# Nanobody design against glycerophosphocholine acyltransferase 1 from Vitrella brassicaformis

Target sequence: MESFAVSAGSQRKGGATRQRAAGVTDKHVAEDYDSKIRKKRRELAKFITENFWDLPDTYKFGQSRSVIVGLSCLAFLFPAYTLWSVDRPESVLWVVTAALSLVSDYFITGQRKQRWKRALHLLDRWVGAANFLFQFLRLPWFLMAGYRPFCVACCGVVGSFLCKQMSWGVHTFGEYVVWHSVWHFYASAMRGLVVLLDHM

Starting nanobody, numbered sequentially along the chain: QVQLVESGGGLVQAGGSLRLSCAASGSTAYILISGWYRQAPGKQRELVATILKSGGTDYADSVKGRFTISRDNAKNTVYLQMNSLKPEDTAVYYCRHSKLQGLGLVDYWGQGTQVTVSS

Computed backbone of the complex, before any changes:
Amino acid sequence: MESFAVSAGSQRKGGATRQRAAGVTDKHVAEDYDSKIRKKRRELAKFITENFWDLPDTYKFGQSRSVIVGLSCLAFLFPAYTLWSVDRPESVLWVVTAALSLVSDYFITGQRKQRWKRALHLLDRWVGAANFLFQFLRLPWFLMAGYRPFCVACCGVVGSFLCKQMSWGVHTFGEYVVWHSVWHFYASAMRGLVVLLDHM
Amino acid sequence: QVQLVESGGGLVQAGGSLRLSCAASGSTAYILISGWYRQAPGKQRELVATILKSGGTDYADSVKGRFTISRDNAKNTVYLQMNSLKPEDTAVYYCRHSKLQGLGLVDYWGQGTQVTVSS
């Protein structure tokens, strides 16, 4: 038993003083719950700020570069190709996504000290988020195309989100290469597949 | 960017049948809703039948059981089989396709085909 328990037992341990201890315990449980919520809010705010507004000067993997990641950025050209004659504005969105991703994730990877490079990293993230939101908001329309295209589109959106979350949670560059590339290939393949299977 | 060619209209006696066709060409992907509308002289254009790309159909009450809408996705063509025609069905029939562009639908209309049902 700690010395605190002995000290508390000698003076303030009596039955009537349990009222004070109980009141303090109730307050600490409420404060602990509020503290956990505030911590979650601060962590979310920090995550959003550091990924979308004010990138840190250093990247956790430095300037490490992978040809596999670079090739995965080019995979975005697959839905761009299949959409060119079908939906020109979306095709252009995928071209822009591919170009920004290739620059950000391969050519200037980890290079964040110059303002124009930071702007390109941020633009890549905002365009990627906009592309994802666009795909998400369109999901209800695919019900009119059929159950099969709707389910494939849903799987594409959900799977892309999960792969991206895994990519953010990695601790080594090798894990990053795997999950980030899988995310790019999966998103590209699923979007292009919906176009091909929907018979345009 | 979608071109619609309607055909199959004409003159028919009451109780007869006609089959309207609406062929779509050009940028035809994501045509999610197709339908037939009609406009009789002096009246507003009214919906006759719709078909979703998924196959779901809906009909105006005045034509249920007599008209059948169908879609051939391979030919990008929508059909309206009109049976048991009545003089009240006399109208210009318009094909409509709604294509998903961006986050919403863009409508394309045919020029119309005349259907006349004589008593």
């Amino acid at each position: 038993m700690e010395s605190f328990a002995v000290s508390a037992g000698s003076q303030r341990k009596g039955g009537a003083t349990r009222q004070r201890a109980a009141g303090v315990t109730d307050k600490h449980v409420a404060e602990d719950y509020d503290s956990k919520i505030r911590k979650k809010r601060r962590e979310l705010a920090k995550f959003i700020t550091e990924n979308f507004w004010d990138l840190p000067d250093t990247y956790k993997f430095g300037q490490s570069r992978s040809v596999i990641v670079g090739l995965s950025c080019l995979a975005f050209l697959f839905p761009a190709y299949t959409l060119w004659s079908v939906d020109r504005p979306e095709s252009v969105l995928w071209v822009v996504t591919a170009a920004l991703s290739l620059v950000s994730d391969y050519f200037i990877t980890g290079q964040r000290k110059q303002r124009w490079k930071r702007a390109l990293h941020l633009l890549d993230r905002w365009v990627g988020a906009a592309n994802f939101l666009f795909q998400f908001l369109r999901l209800p329309w695919f019900l009119m195309a059929g159950y099969r295209p709707f389910c494939v589109a849903c799987c594409g959106v959900v799977g892309s989100f999960l792969c991206k979350q895994m990519s953010w949670g990695v601790h080594t560059f090798g894990e990053y290469v795997v999950w980030h590339s899988v995310w790019h290939f999966y998103a590209s393949a699923m979007r292009g597949l919906v176009v091909l299977l929907d018979h345009m | 960017q979608v071109q619609l060619v309607e055909s199959g209209g004409g003159l028919v006696q009451a109780g007869g049948s006609l089959r309207l066709s609406c062929a779509a060409s050009g940028s035809t992907a994501y045509i999610l809703i197709s339908g037939w509308y009609r406009q009789a002289p002096g009246k507003q254009r009214e919906l006759v039948a719709t078909i979703l790309k998924s196959g779901g159909t809906d009909y105006a009450d005045s034509v249920k059981g007599r008209f059948t809408i169908s879609r051939d996705n391979a030919k990008n063509t929508v059909y309206l089989q009109m049976n048991s025609l009545k003089p009240e069905d006399t109208a210009v029939y318009y094909c409509r396709h709604s294509k998903l562009q961006g986050l919403g639908l863009v409508d394309y209309w045919g020029q119309g085909t005349q259907v006349t049902v004589s008593s």

All structures and binding effects here, however plausible, were computed rather than measured.

## Round 1: S54F

The binder's S54, in CDR2, made two hydrogen bonds to the backbone of target M144, one through its own backbone. S54F was predicted to make binding weaker.

F54 lay against target G146 and Y147, and both bonds were gone. The ring may have displaced the loop without supplying a replacement polar contact. The starting design remained the current lead.

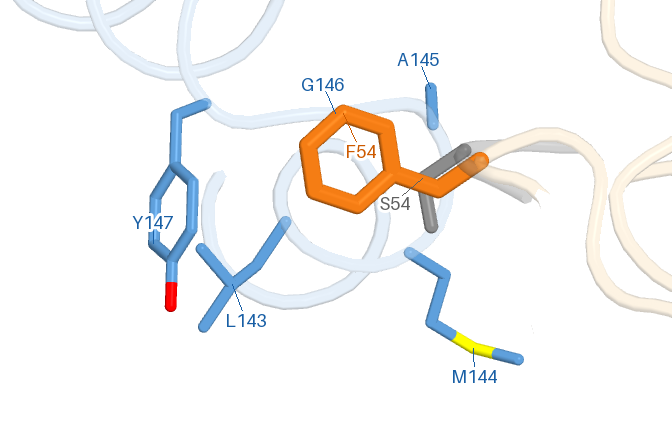
S54F near target M144, G146 and Y147, with the old side chain gray, the new one orange and target residues blue. In every panel, a dashed line is a polar contact in that particular model; a bond that most other predictions lack is treated as absent in the text.

## Round 2: A29I + K53N + G102K

Binder A29 (CDR1) touched target V86 and M200, K53 (CDR2) engaged M144, A145 and D198, and G102 (CDR3) hydrogen-bonded to R138. In the prediction, the combination seemed to diminish affinity sharply.

The variant had no reliable placement. A lysine near target R138 might have been repelled, but no single change could be blamed.

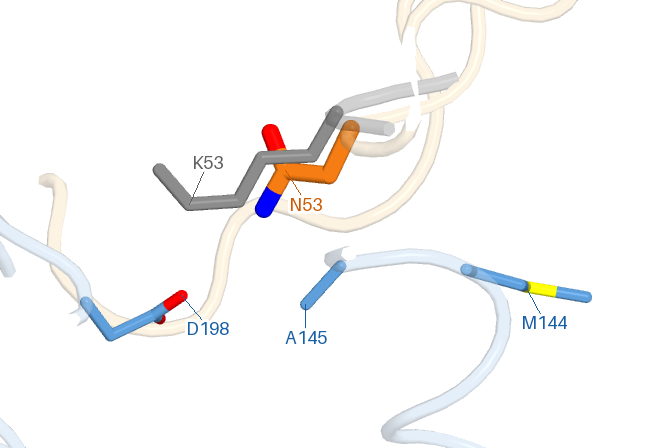
K53N laid onto the earlier design's pose, near target M144, A145 and D198.

## Round 3: L32W + K53R + S54Q

Binder L32 (CDR1) rested on target W141, M144 and A145, while K53 and S54 both bonded to the M144 backbone. Against the current lead, the computed outcome was a loss.

W32 added contacts with target F142 and D198, and R53 formed a salt bridge to D198. Only Q54 still bonded to M144, however, and binder L103 lost its contact with R138. These losses may have outweighed the additions.

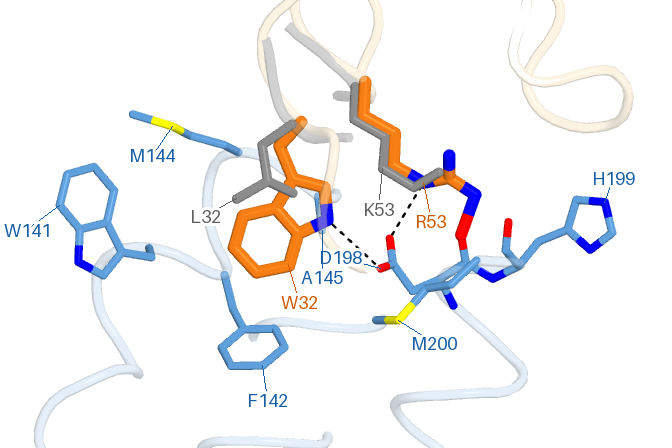
K53R and L32W near target W141, F142, M144, A145 and D198.

## Round 4: Y30H + L32M + L52T

Binder Y30 (CDR1) leaned on target F142 and hydrogen-bonded to R191. L32 covered W141, M144 and A145, and L52 (CDR2) only grazed M144. This entry was a predicted regression from the current lead.

H30 bonded to target D198 instead of R191, M32 gave up W141 and A145 while reaching F142, and T52 stayed peripheral. Poorer hydrophobic packing was one possible cause.

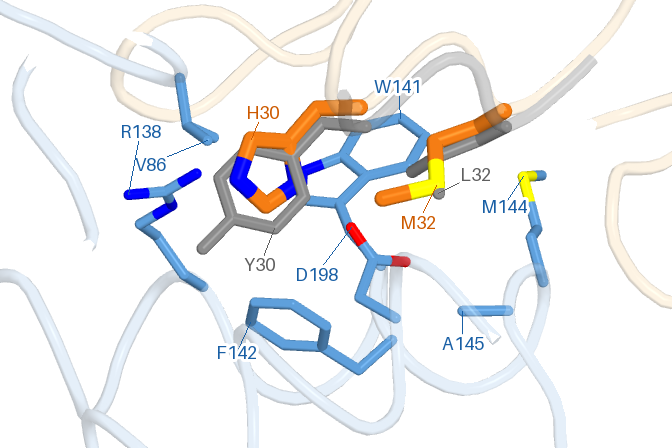
Y30H and L32M near target V86, W141, F142, M144 and D198.

## Round 5: L103R

Binder L103 (CDR3) nestled against target F134, L137 and R138, with a backbone hydrogen bond to W141. If tested, L103R was expected to come out far behind the current lead.

No dependable bound arrangement emerged. Arginine probably suited this site poorly, bringing a charge to a largely hydrophobic patch beside the already positive R138.

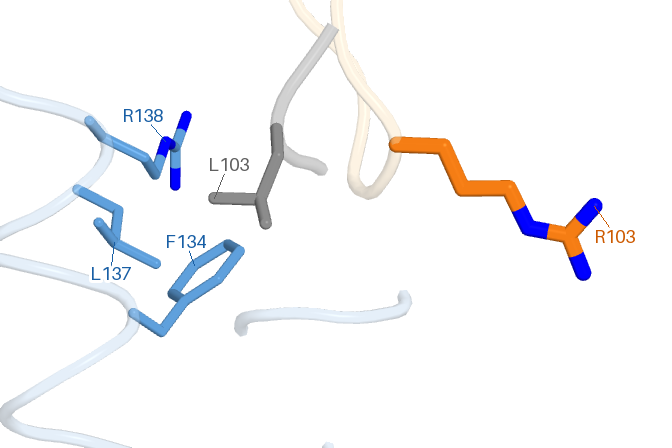
L103R laid onto the earlier design's pose, near target F134, L137 and R138.

## Round 6: Y30G + S54R + L103I

Binder Y30 contacted target F142 and R191, S54 bonded to M144, and L103 sat on F134, L137 and R138. Together the changes made predicted binding essentially no different.

G30 merely brushed target H199 and M200, R54 bonded to the L143 backbone, and I103 retained F134, L137 and the W141 bond. The tyrosine appeared dispensable, though the other changes could have masked a cost. None was carried forward.

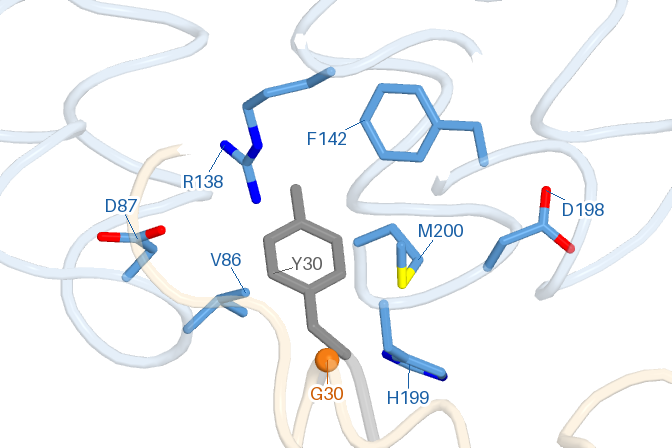
Y30G near target F142, H199 and M200.

## Round 7: Y30R

Binder Y30 still lay on target F142 and bonded to R191. Y30R, on its own, seemed to enhance modelled affinity.

R30 formed salt bridges with target D87 and E90, touched M200 and hydrogen-bonded to its backbone. Target R138 and R191 were close, but pairing with two acids apparently outweighed their repulsion. The Y30R design became the current lead.

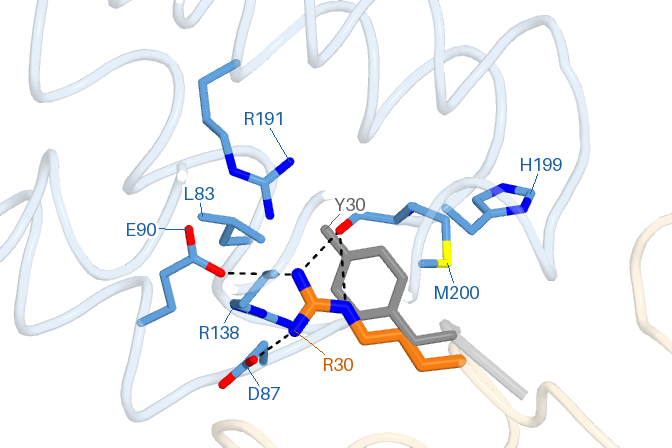
Y30R among target D87, E90, R138, R191 and M200.

## Round 8: R30N + L32W + L52I

Binder R30 paired with target D87 and E90, L32 now touched W141, M144 and M200, and L52 hardly reached M144. Relative to the current lead, the predicted outcome was a large loss.

N30 contacted only target V86. W32 spread over W141, F142, M144 and A145, I52 met M144, and binder K53 gained a salt bridge to D198. Losing both R30 salt bridges was a plausible cause, though that change was not isolated.

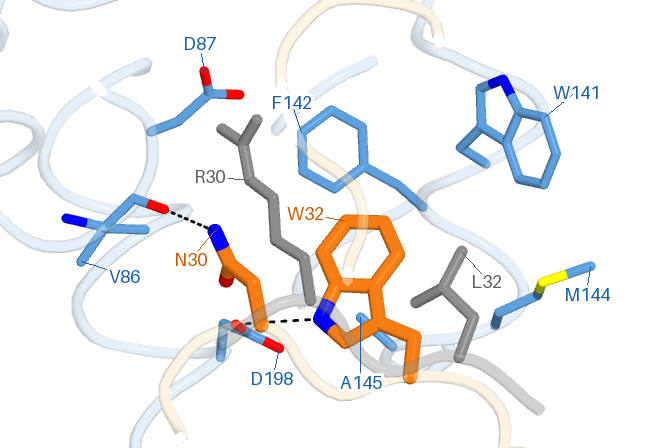
R30N and L32W near target V86, D87, W141, F142 and M144.

## Round 9: L103Y

Binder L103 occupied the patch formed by target F134, L137 and R138. The L103Y entry was computed as a regression from the current lead.

Y103 kept the backbone bond to target W141 but lost F134, and binder L32 slipped off M144. The large, flat ring probably fitted less well than a compact aliphatic side chain.

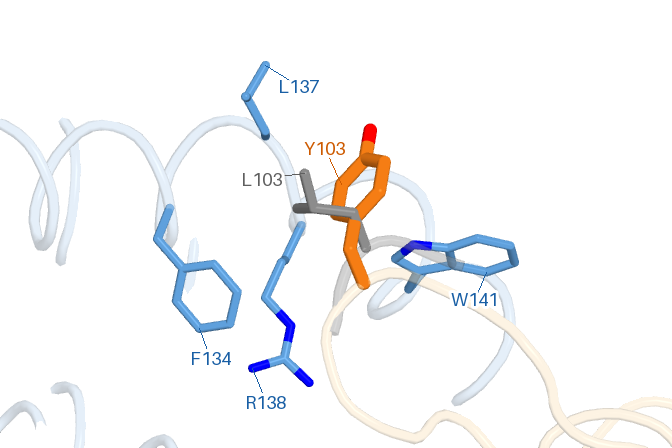
L103Y near target F134, L137, R138 and W141.

## Round 10: G102E

In the current lead, binder G102 only skimmed target F134 and R138. G102E was expected to finish behind that design in a test.

E102 bonded to target R138 through its backbone but formed no salt bridge, and binder L103 lost its packing against R138. Glycine's flexibility may have helped seat its neighbour.

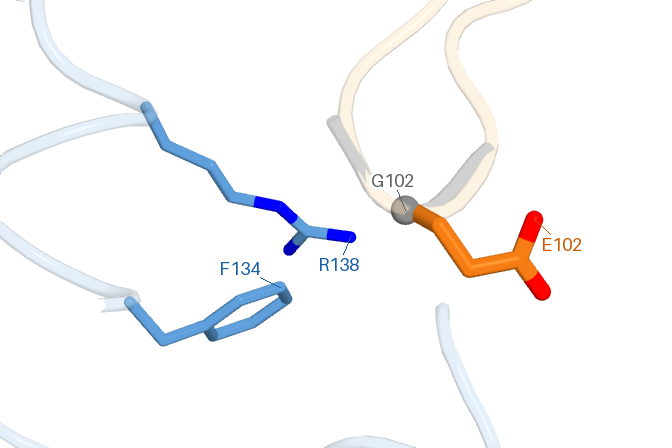
G102E near target F134 and R138.

## Round 11: A29F + I33M + L103I

Binder A29 now touched only target V86, I33 (CDR1) rested on M144, and L103 covered F134, L137 and R138. The three changes were predicted to make binding stronger.

F29 extended across target V86, D87, H199 and M200, while M33 and I103 kept their predecessors' contacts. Binder L105 gained M144, and S54 lost its side-chain hydrogen bond. The ring's broader coverage may have helped, but the credit could not be divided. All three changes joined Y30R in the current lead.

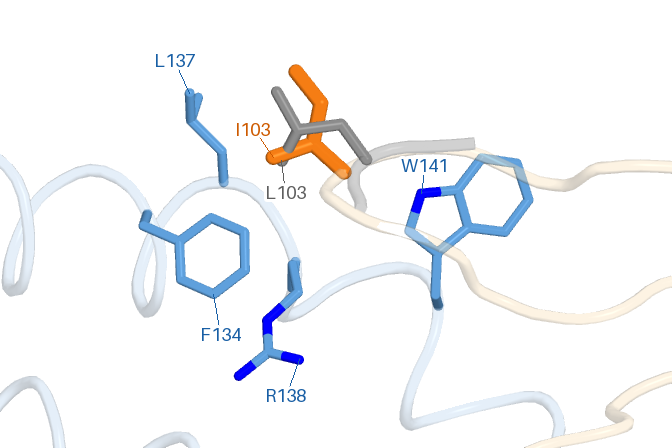
L103I near target F134, L137, R138 and W141.

## Round 12: F29I + R30L + K53W

Binder F29 spanned target V86, D87, H199 and M200, R30 paired with D87 and E90, and K53 lay against A145 and M200. Modelled affinity seemed to fall steeply with these changes.

The variant could not be placed with confidence. Leucine cannot form salt bridges, which may have mattered, but the smaller residue at 29 and the bulkier one at 53 were also suspects.

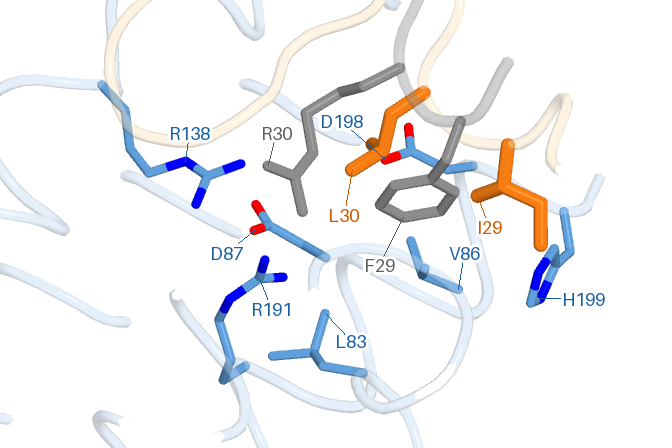
R30L and F29I near target V86, D87, R191 and H199.

## Round 13: S54L + L100V + L105M

Binder S54 held its backbone bond to target M144 and touched A145. In CDR3, L100 and L105 both pressed on W141, with L105 also reaching M144. Compared with the current lead, the computed result was a heavy loss.

No trustworthy complex was obtained, so contacts offered no explanation. Disturbing both leucines on W141 at once may have contributed.

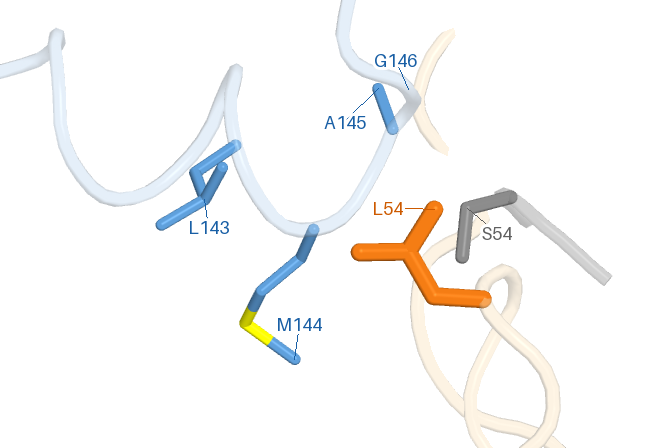
S54L near target L143, M144, A145 and G146.

## Round 14: S54A

Binder S54 touched target A145 and bonded to M144 backbone to backbone. This entry showed no appreciable predicted change from the current lead.

A54 preserved both contacts, suggesting that the hydroxyl contributed little by this stage. Serine was retained.

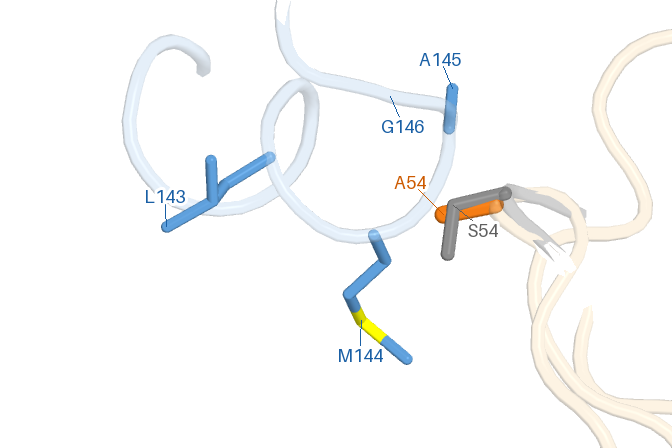
S54A near target M144 and A145.

## Round 15: L32F + K53W + L100Y

Binder L32 contacted target W141, M144 and M200, K53 touched A145 and M200, and L100 rested on W141. If tested, the variant was expected to trail the current lead by a wide margin.

Its position on the target was unresolved. Three new aromatic side chains may have crowded the interface, though their separate effects were unknown.

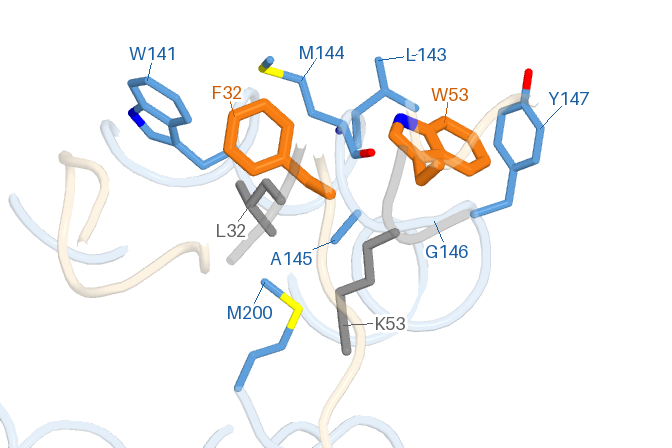
K53W and L32F near target W141, M144, A145 and M200.

## The final design

The best design came from round 11 and carried A29F + Y30R + I33M + L103I. It was predicted to bind far better than the starting nanobody, with a confidently modelled interface.

Final sequence: QVQLVESGGGLVQAGGSLRLSCAASGSTFRILMSGWYRQAPGKQRELVATILKSGGTDYADSVKGRFTISRDNAKNTVYLQMNSLKPEDTAVYYCRHSKLQGIGLVDYWGQGTQVTVSS

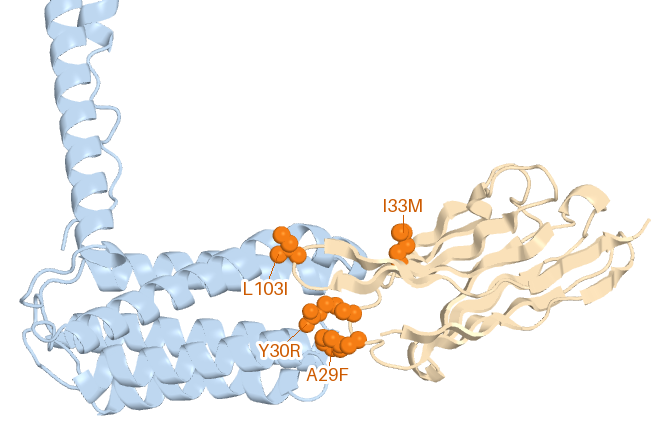
The final complex, with the target pale blue, the binder pale orange and side chains that differ from the start as orange spheres.

## What this target wants from a binder

The predictions favored arginine at binder position 30, pairing with target D87 and E90, the only gain traced to a single change. Beside it, phenylalanine at 29 covered V86, D87, H199 and M200 as part of the other successful set.

They also favored aliphatic packing along the target's helical surface. Binder L32, M33, L100 and L105 gathered around W141 and M144, while isoleucine or leucine at 103 fitted F134, L137 and R138. Glycine was preferred to glutamate at 102, and serine or alanine at 54 preserved the backbone bond to M144.

The predictions argued against arginine or tyrosine at 103 and phenylalanine at 54. Aromatics at 32 and replacements for K53 appeared only in losing combinations, so the case against them was less certain. Extra contacts alone did not ensure a predicted gain: both variants that added a salt bridge to target D198 lost other interactions and fell behind.